# Side-chain chemistry at the interface of a minibinder with LygB

The site on LygB, a protein from Enterobacteriaceae, poses a mixed chemical problem. Its helices present methionine and leucine side chains, with lysines and polar loops close by. A binder must cover the nonpolar surface while leaving the neighbouring polar groups either paired or open to water.

Target sequence: MKNVPESVIAELRQLSGKTRTLCIENNMPCVVSYARDCDDESVSRTLVAYTDSETGAYDRSITAAIMLLKMNEAPPENFISLLKLMECKELVTNAFCSMKNESLH

Starting design, an 87-residue helical minibinder: NEIQAEIAEVQSNIAFAQRRLQNKEQKLQEQIEKLAEEPDESPEERKKRKKKIRRKISNIQNEIDAYQMWLSFLQELLKELQAKLAQ

Backbone model:
Amino acid sequence: MKNVPESVIAELRQLSGKTRTLCIENNMPCVVSYARDCDDESVSRTLVAYTDSETGAYDRSITAAIMLLKMNEAPPENFISLLKLMECKELVTNAFCSMKNESLH
Amino acid sequence: NEIQAEIAEVQSNIAFAQRRLQNKEQKLQEQIEKLAEEPDESPEERKKRKKKIRRKISNIQNEIDAYQMWLSFLQELLKELQAKLAQ
Repeated sequence: MKNVPESVIAELRQLSGKTRTLCIENNMPCVVSYARDCDDESVSRTLVAYTDSETGAYDRSITAAIMLLKMNEAPPENFISLLKLMECKELVTNAFCSMKNESLH
Repeated sequence: NEIQAEIAEVQSNIAFAQRRLQNKEQKLQEQIEKLAEEPDESPEERKKRKKKIRRKISNIQNEIDAYQMWLSFLQELLKELQAKLAQ
């Protein structure tokens, strides 16, 4: 990754902050992330996010992305299991998971 | 039955996430204690050391947030599955 001027990073933080504020005000989940190389061989990742399952500001894919982006190591094997359980919860909520209690074949 | 198997899987994932969260909280406390240390060092060495520790703290806090999101989801799913089982 190339060196990015601090003024560009500051502008990106302002834009993503405004984006998050608008999403909160409109009950919309969001995630914005950008990365840059640091001068000490590390990578710095900015993450701006909003989700609230109680207000309905929830999306399975955005939530999974937020969880993944917050991991600084390789995600544990159980992360795939979590993704499948997140799909199952949507099916339970939408009545499709109630059909899992009976064989459809 | 299938609901009971899903409950067991969810409970297993809750236990995993709780263990990971506890581990990360312990690591966070360790870094906070390191940040509070006052070793014999120059002002420039202090600035570099604290910057590195603060970055580690931020990374651990992000991971804690991720496992807390994981737990919140799993606990809600468990509640729904247990309600379905009771029907």

All structures and changes in binding described here are computed, not measured in the laboratory. Each step makes one or more substitutions in the current lead, the best binder so far, and is judged against it.

## The edges of the nonpolar surface

If Tyr67 to Phe is introduced into binder helix 2, binding is predicted to weaken. The tyrosine only grazes target Met71 and Pro76. Phenylalanine rests on Pro76, but binder Leu74 loses contact with target Leu82. The hydroxyl may be useful at this edge, although the contacts do not show how.

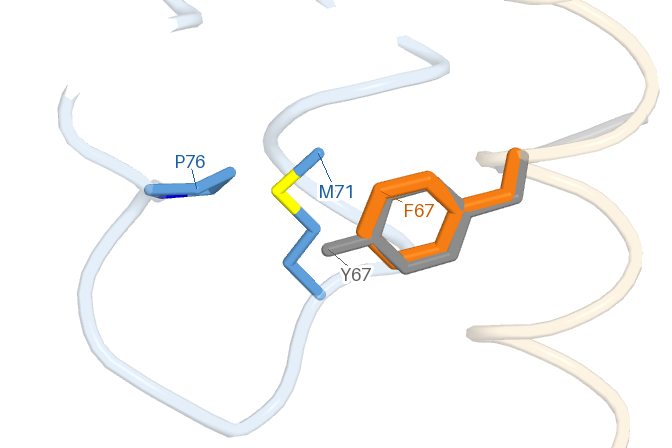
Tyr67 to Phe beside target Met71 and Pro76, with the old side chain gray, the new one orange and target residues blue. These views use one predicted model apiece and draw its polar contacts as dashes; a bond that most other predictions lack is treated as absent in the text.

Scoring of Glu80 to Gln, in helix 2, places its predicted binding far below that of the current lead. The glutamate forms a salt bridge with target Lys89, whereas the variant has no reliable modelled placement. Glutamine keeps the shape but removes the charge, suggesting that this design benefits from an acid here.

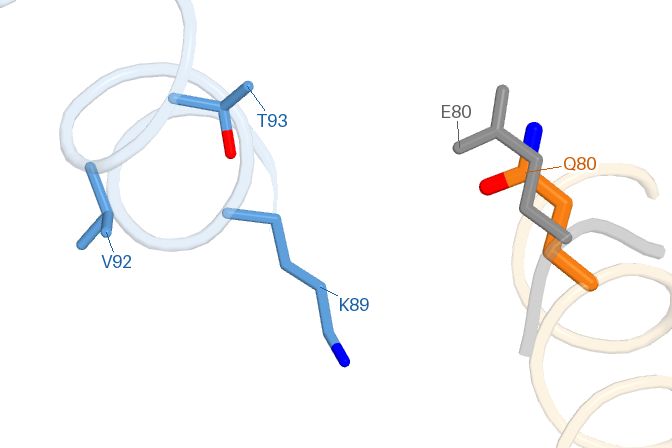
Glu80 to Gln, with target Lys89, Val92 and Thr93.

Once Asn13 to Lys is in helix 1, predicted affinity is much lower. The asparagine hydrogen-bonds to target Ser81, and with lysine the complex cannot be modelled with confidence. A long, positively charged side chain may be hard to accommodate so close to the target helix.

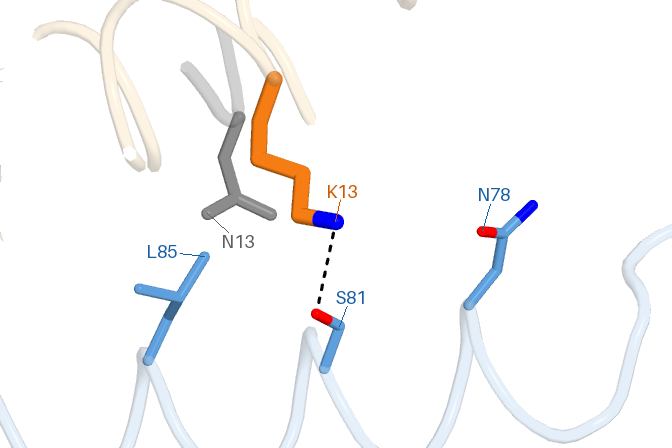
Asn13 to Lys, with target Asn78, Ser81 and Leu85.

If Glu2 to Arg in helix 1 is combined with Ile60 to Met and Leu77 to Met in helix 2, modelled binding weakens. Position 2 makes no lasting contact, position 60 still only brushes target Asn72, and position 77 stays against target Leu85 and Lys89. Elsewhere, binder Phe73 leaves Leu85 and binder Asn13 switches from target Ser81 to Asn78. No single substitution can be blamed.

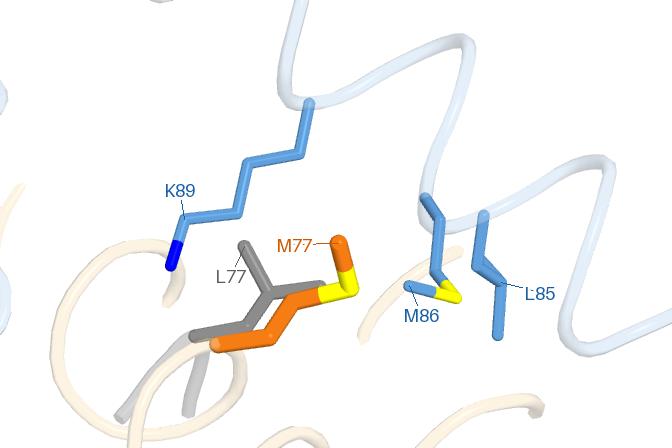
Leu77 to Met, with target Leu85, Met86 and Lys89.

## Helix 2 along the target's methionines and lysines

Scoring of Glu63 to Ser puts it roughly level with the current lead in predicted binding. The glutamate hydrogen-bonds to the backbone of target Asn72 but lies near the like charge of target Glu73. Serine instead makes a backbone-to-backbone hydrogen bond with target Lys70. The lost bond and the relieved repulsion may offset each other.

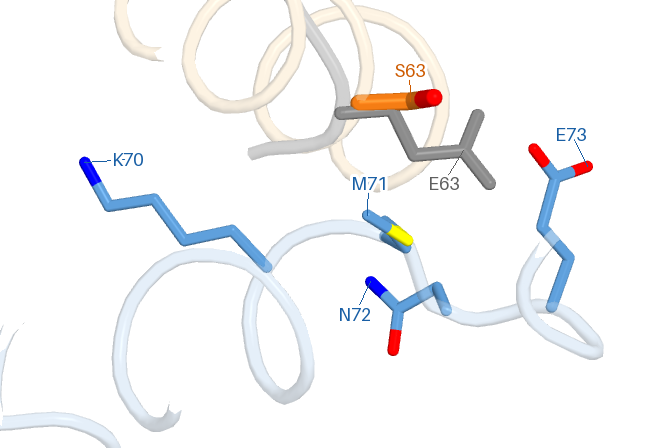
Glu63 to Ser, with target Lys70, Met71, Asn72 and Glu73.

Once Tyr67 to Trp, Met69 to Ile and Trp70 to Thr are in helix 2, expected affinity is far lower. Originally, Tyr67 lies at the margin, Met69 covers target Ile66 and Met67, and Trp70 spans target Met71, Pro76, Asn78, Phe79 and Leu82. The variant finds no dependable binding position. Two β-branched residues could weaken the helix and spoil its fit, but the individual effects cannot be separated.

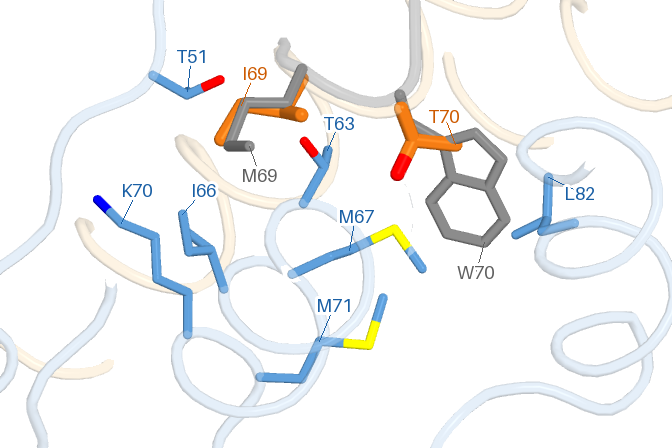
Trp70 to Thr and Met69 to Ile, with target residues including Ile66, Met67, Met71 and Leu82.

If Glu76 to Gln is introduced into helix 2, predicted binding stays about the same. Both side chains lie against target Lys89. Unlike binder Glu80, Glu76 has no salt bridge to lose, which probably explains why its charge is dispensable.

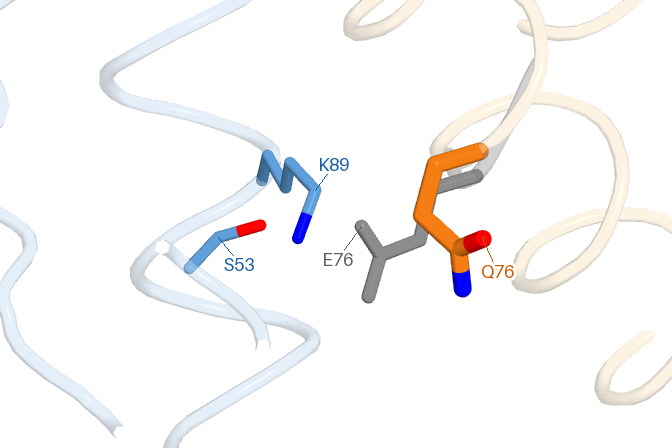
Glu76 to Gln, with target Ser53 and Lys89.

## Aromatic side chains at the interface

Scoring of Phe16 to Val, in helix 1, places it below the current lead in predicted binding. The ring covers target Pro76 and Asn78, while valine holds no steady contact. The binder shifts, separating its Val10 from target Leu85 and its Trp70 from target Met71. In this background, the ring's reach seems to help position helix 1.

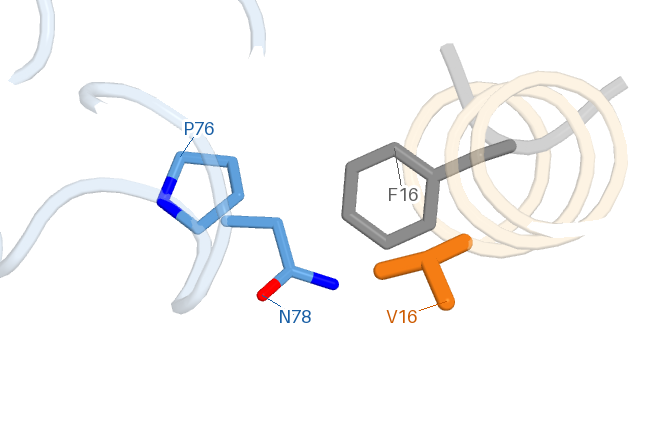
Phe16 to Val, with target Pro76 and Asn78.

Once Phe73 to Trp is in helix 2, computed affinity is lower. Phenylalanine sits among target Leu82, Leu85, Met86 and Lys89. Tryptophan keeps Met86 but otherwise meets target Arg60, Ala64, Met67 and Leu83. The binder moves, and its Glu9 and Asn13 lose their hydrogen bonds to target Ser81. The larger ring apparently fits only at the expense of helix 1.

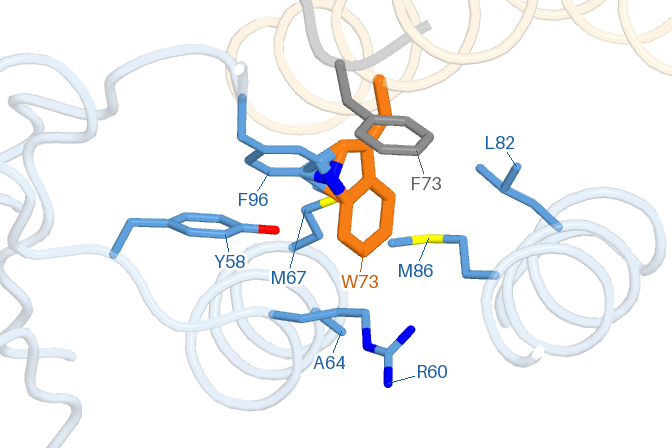
Phe73 to Trp, with target residues including Arg60, Ala64, Met67, Leu82 and Met86.

If Glu6 to Leu in helix 1 accompanies Asn62 to Asp and Glu63 to Trp in helix 2, modelled binding changes little. Leucine settles on target Cys88, which the glutamate hardly reached, and position 62 remains against target Lys70. Tryptophan trades the bond to target Asn72 for packing on target Met71 and Glu73 and a hydrogen bond to the latter. These added contacts bring no net gain.

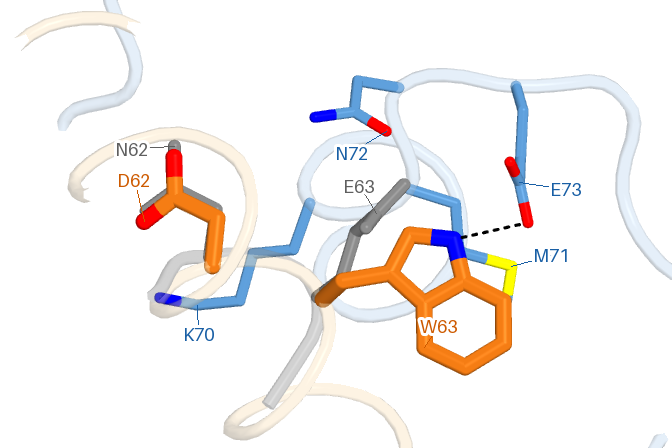
Glu63 to Trp and Asn62 to Asp, with target Lys70, Met71, Asn72 and Glu73.

Scoring of Trp70 to Met, in helix 2, places its predicted binding far above that of the current lead, which it replaces. Methionine retains target Met71 and Leu82 but gives up Pro76, Asn78 and Phe79. Binder Glu63 now packs against target Met71, and binder Ala66 against target Lys70. A flexible side chain plausibly lets the helix seat better than the rigid indole does, while remaining long enough to reach the nonpolar surface.

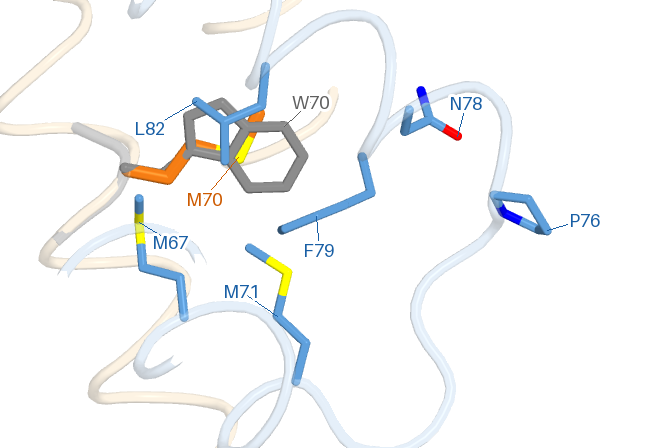
Trp70 to Met, with target Met67, Met71, Pro76, Asn78, Phe79 and Leu82.

Once Glu63 to Gln, Phe73 to Glu and Leu74 to Ala join Met70 in helix 2, predicted affinity is higher, and this variant becomes the current lead. Gln63 stays on target Met71 and hydrogen-bonds to its backbone, with no charge to repel target Glu73. Binder Glu73 leaves the phenylalanine's leucine contacts to lie along target Tyr58, Thr63, Met67 and Met86, hydrogen-bonding to the tyrosine. Ala74 packs on target Leu82, whereas the leucine only skimmed target Leu85. Less bulk and a new polar partner may both help, but the credit belongs to the set.

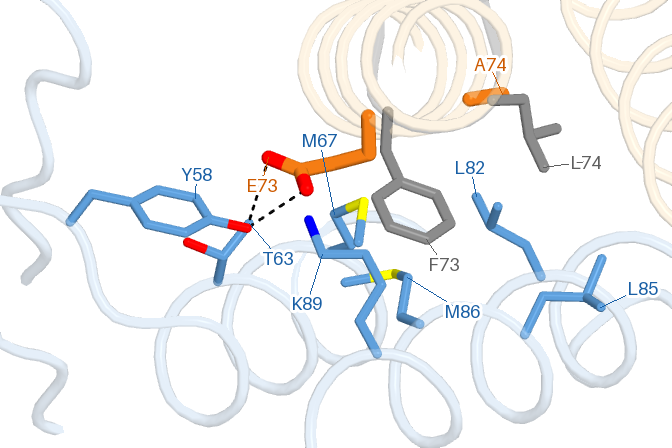
Phe73 to Glu and Leu74 to Ala, with target Tyr58, Thr63, Met67, Leu82, Leu85, Met86 and Lys89.

## Helix 1 and its neighbours around target Asn78

If Asn13 to Val is introduced into helix 1, binding is expected to stay about the same. In the current lead, the asparagine hydrogen-bonds to target Asn78 and Ser81. Valine instead packs on target Leu82. Those bonds are thus replaceable here, suggesting that the earlier lysine suffered from its length or charge.

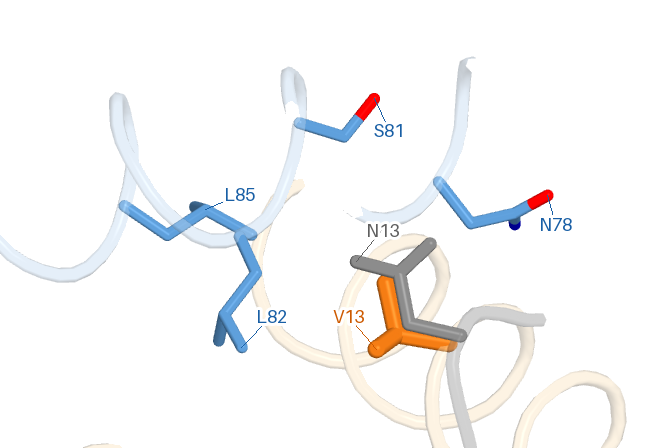
Asn13 to Val, with target Asn78, Ser81, Leu82 and Leu85.

Scoring of Val10 to Asp and Arg20 to Leu in helix 1, with Ala66 to Ile in helix 2, places predicted binding far below that of the current lead. Val10 lies at the edge of target Leu85, Arg20 forms a salt bridge with target Glu73, and Ala66 nestles against target Met67, Lys70 and Met71. The variant yields no trustworthy complex. A charge beside leucine, a lost ion pair and crowding at position 66 are all possible causes.

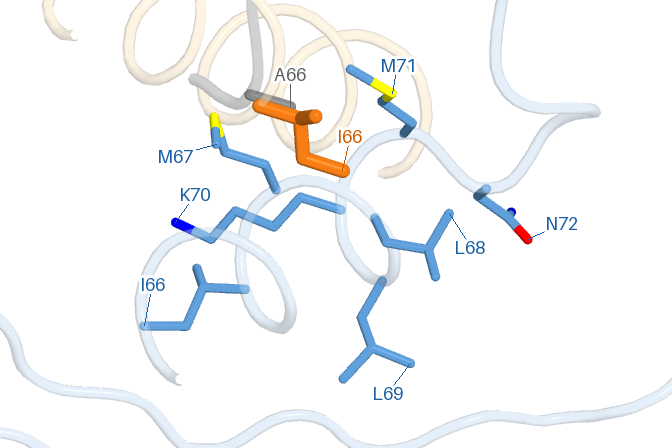
Ala66 to Ile, with the variant laid onto the earlier design's pose beside target residues including Met67, Lys70 and Met71.

Once Asn13 to Asp is in helix 1, predicted affinity is essentially unchanged. The similarly sized aspartate keeps the hydrogen bond and packing with target Asn78, though not the bond to Ser81. Binder Glu80 also loses its salt bridge to target Lys89, so this design appears not to depend strictly on that pair.

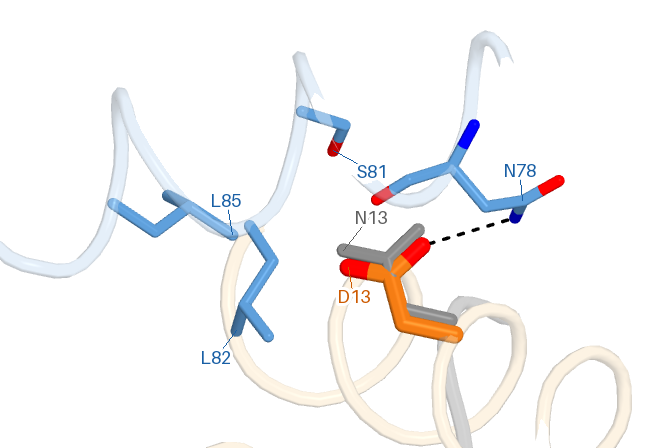
Asn13 to Asp, with target Asn78, Ser81, Leu82 and Leu85.

If Phe16 to Val and Arg20 to Lys in helix 1 are combined with Asn62 to Asp in helix 2, modelled binding remains about level. Valine loses target Asn78 but this time reaches Pro76. Lysine preserves the salt bridge to target Glu73, and position 62 stays on target Lys70. The earlier cost of valine evidently depends on context, whether the remodelled helix 2 or the accompanying substitutions.

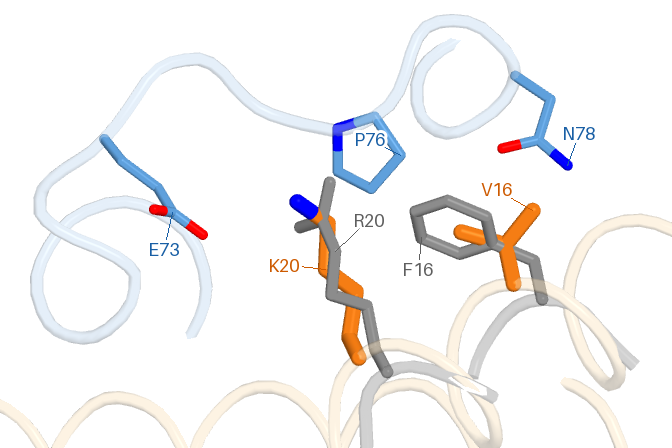
Phe16 to Val and Arg20 to Lys, with target Glu73, Pro76 and Asn78.

## What the site asks of a binder

The best design overall carries Glu63 to Gln, Trp70 to Met, Phe73 to Glu and Leu74 to Ala. Its interface is modelled with confidence, and its predicted binding is far better than that of the starting design.

Final sequence: NEIQAEIAEVQSNIAFAQRRLQNKEQKLQEQIEKLAEEPDESPEERKKRKKKIRRKISNIQNQIDAYQMMLSEAQELLKELQAKLAQ

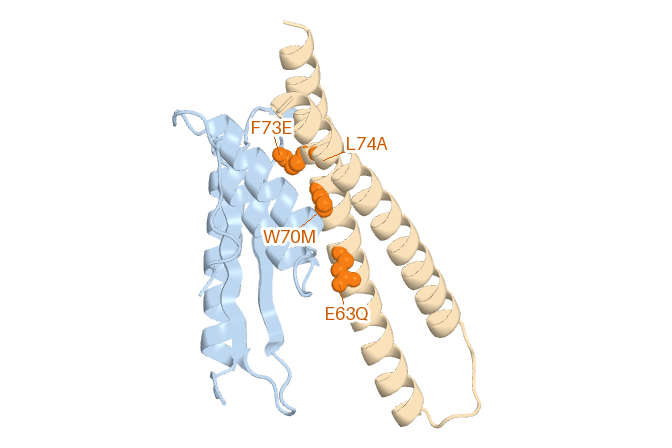
The final complex, with the target pale blue, the binder pale orange and side chains that differ from the start as orange spheres.

The predictions favor a helix 2 that meets the nonpolar surface with flexible or small side chains. The clearest preference is for methionine over tryptophan at binder position 70, which finally rests on target Asn78 and Phe79. Around it, binder Ala66 and Met69 cover target Met67, while binder Ala74 and Leu77 meet target Leu82 and Leu85, respectively. Gln63 and Glu73 are favored as a set with Ala74, bonding to the target's Met71 backbone and Tyr58. Tyrosine is preferred to phenylalanine at position 67, and in the final model it hydrogen-bonds to target Glu73.

At the rim, the favored design pairs opposite charges: binder Asp65 with target Lys70, binder Glu80 with target Lys89, and binder Arg20 and Lys24 with target Glu73. In helix 1, position 13 accepts a compact side chain, polar or not, and phenylalanine is the safer choice at position 16 for reaching target Pro76.

The predictions argue against tryptophan at binder position 70 or 73, lysine at 13 and, at least in the starting design, neutralizing Glu80. They also warrant caution with β-branched residues at 66, 69 and 70, although these were tried only in combinations.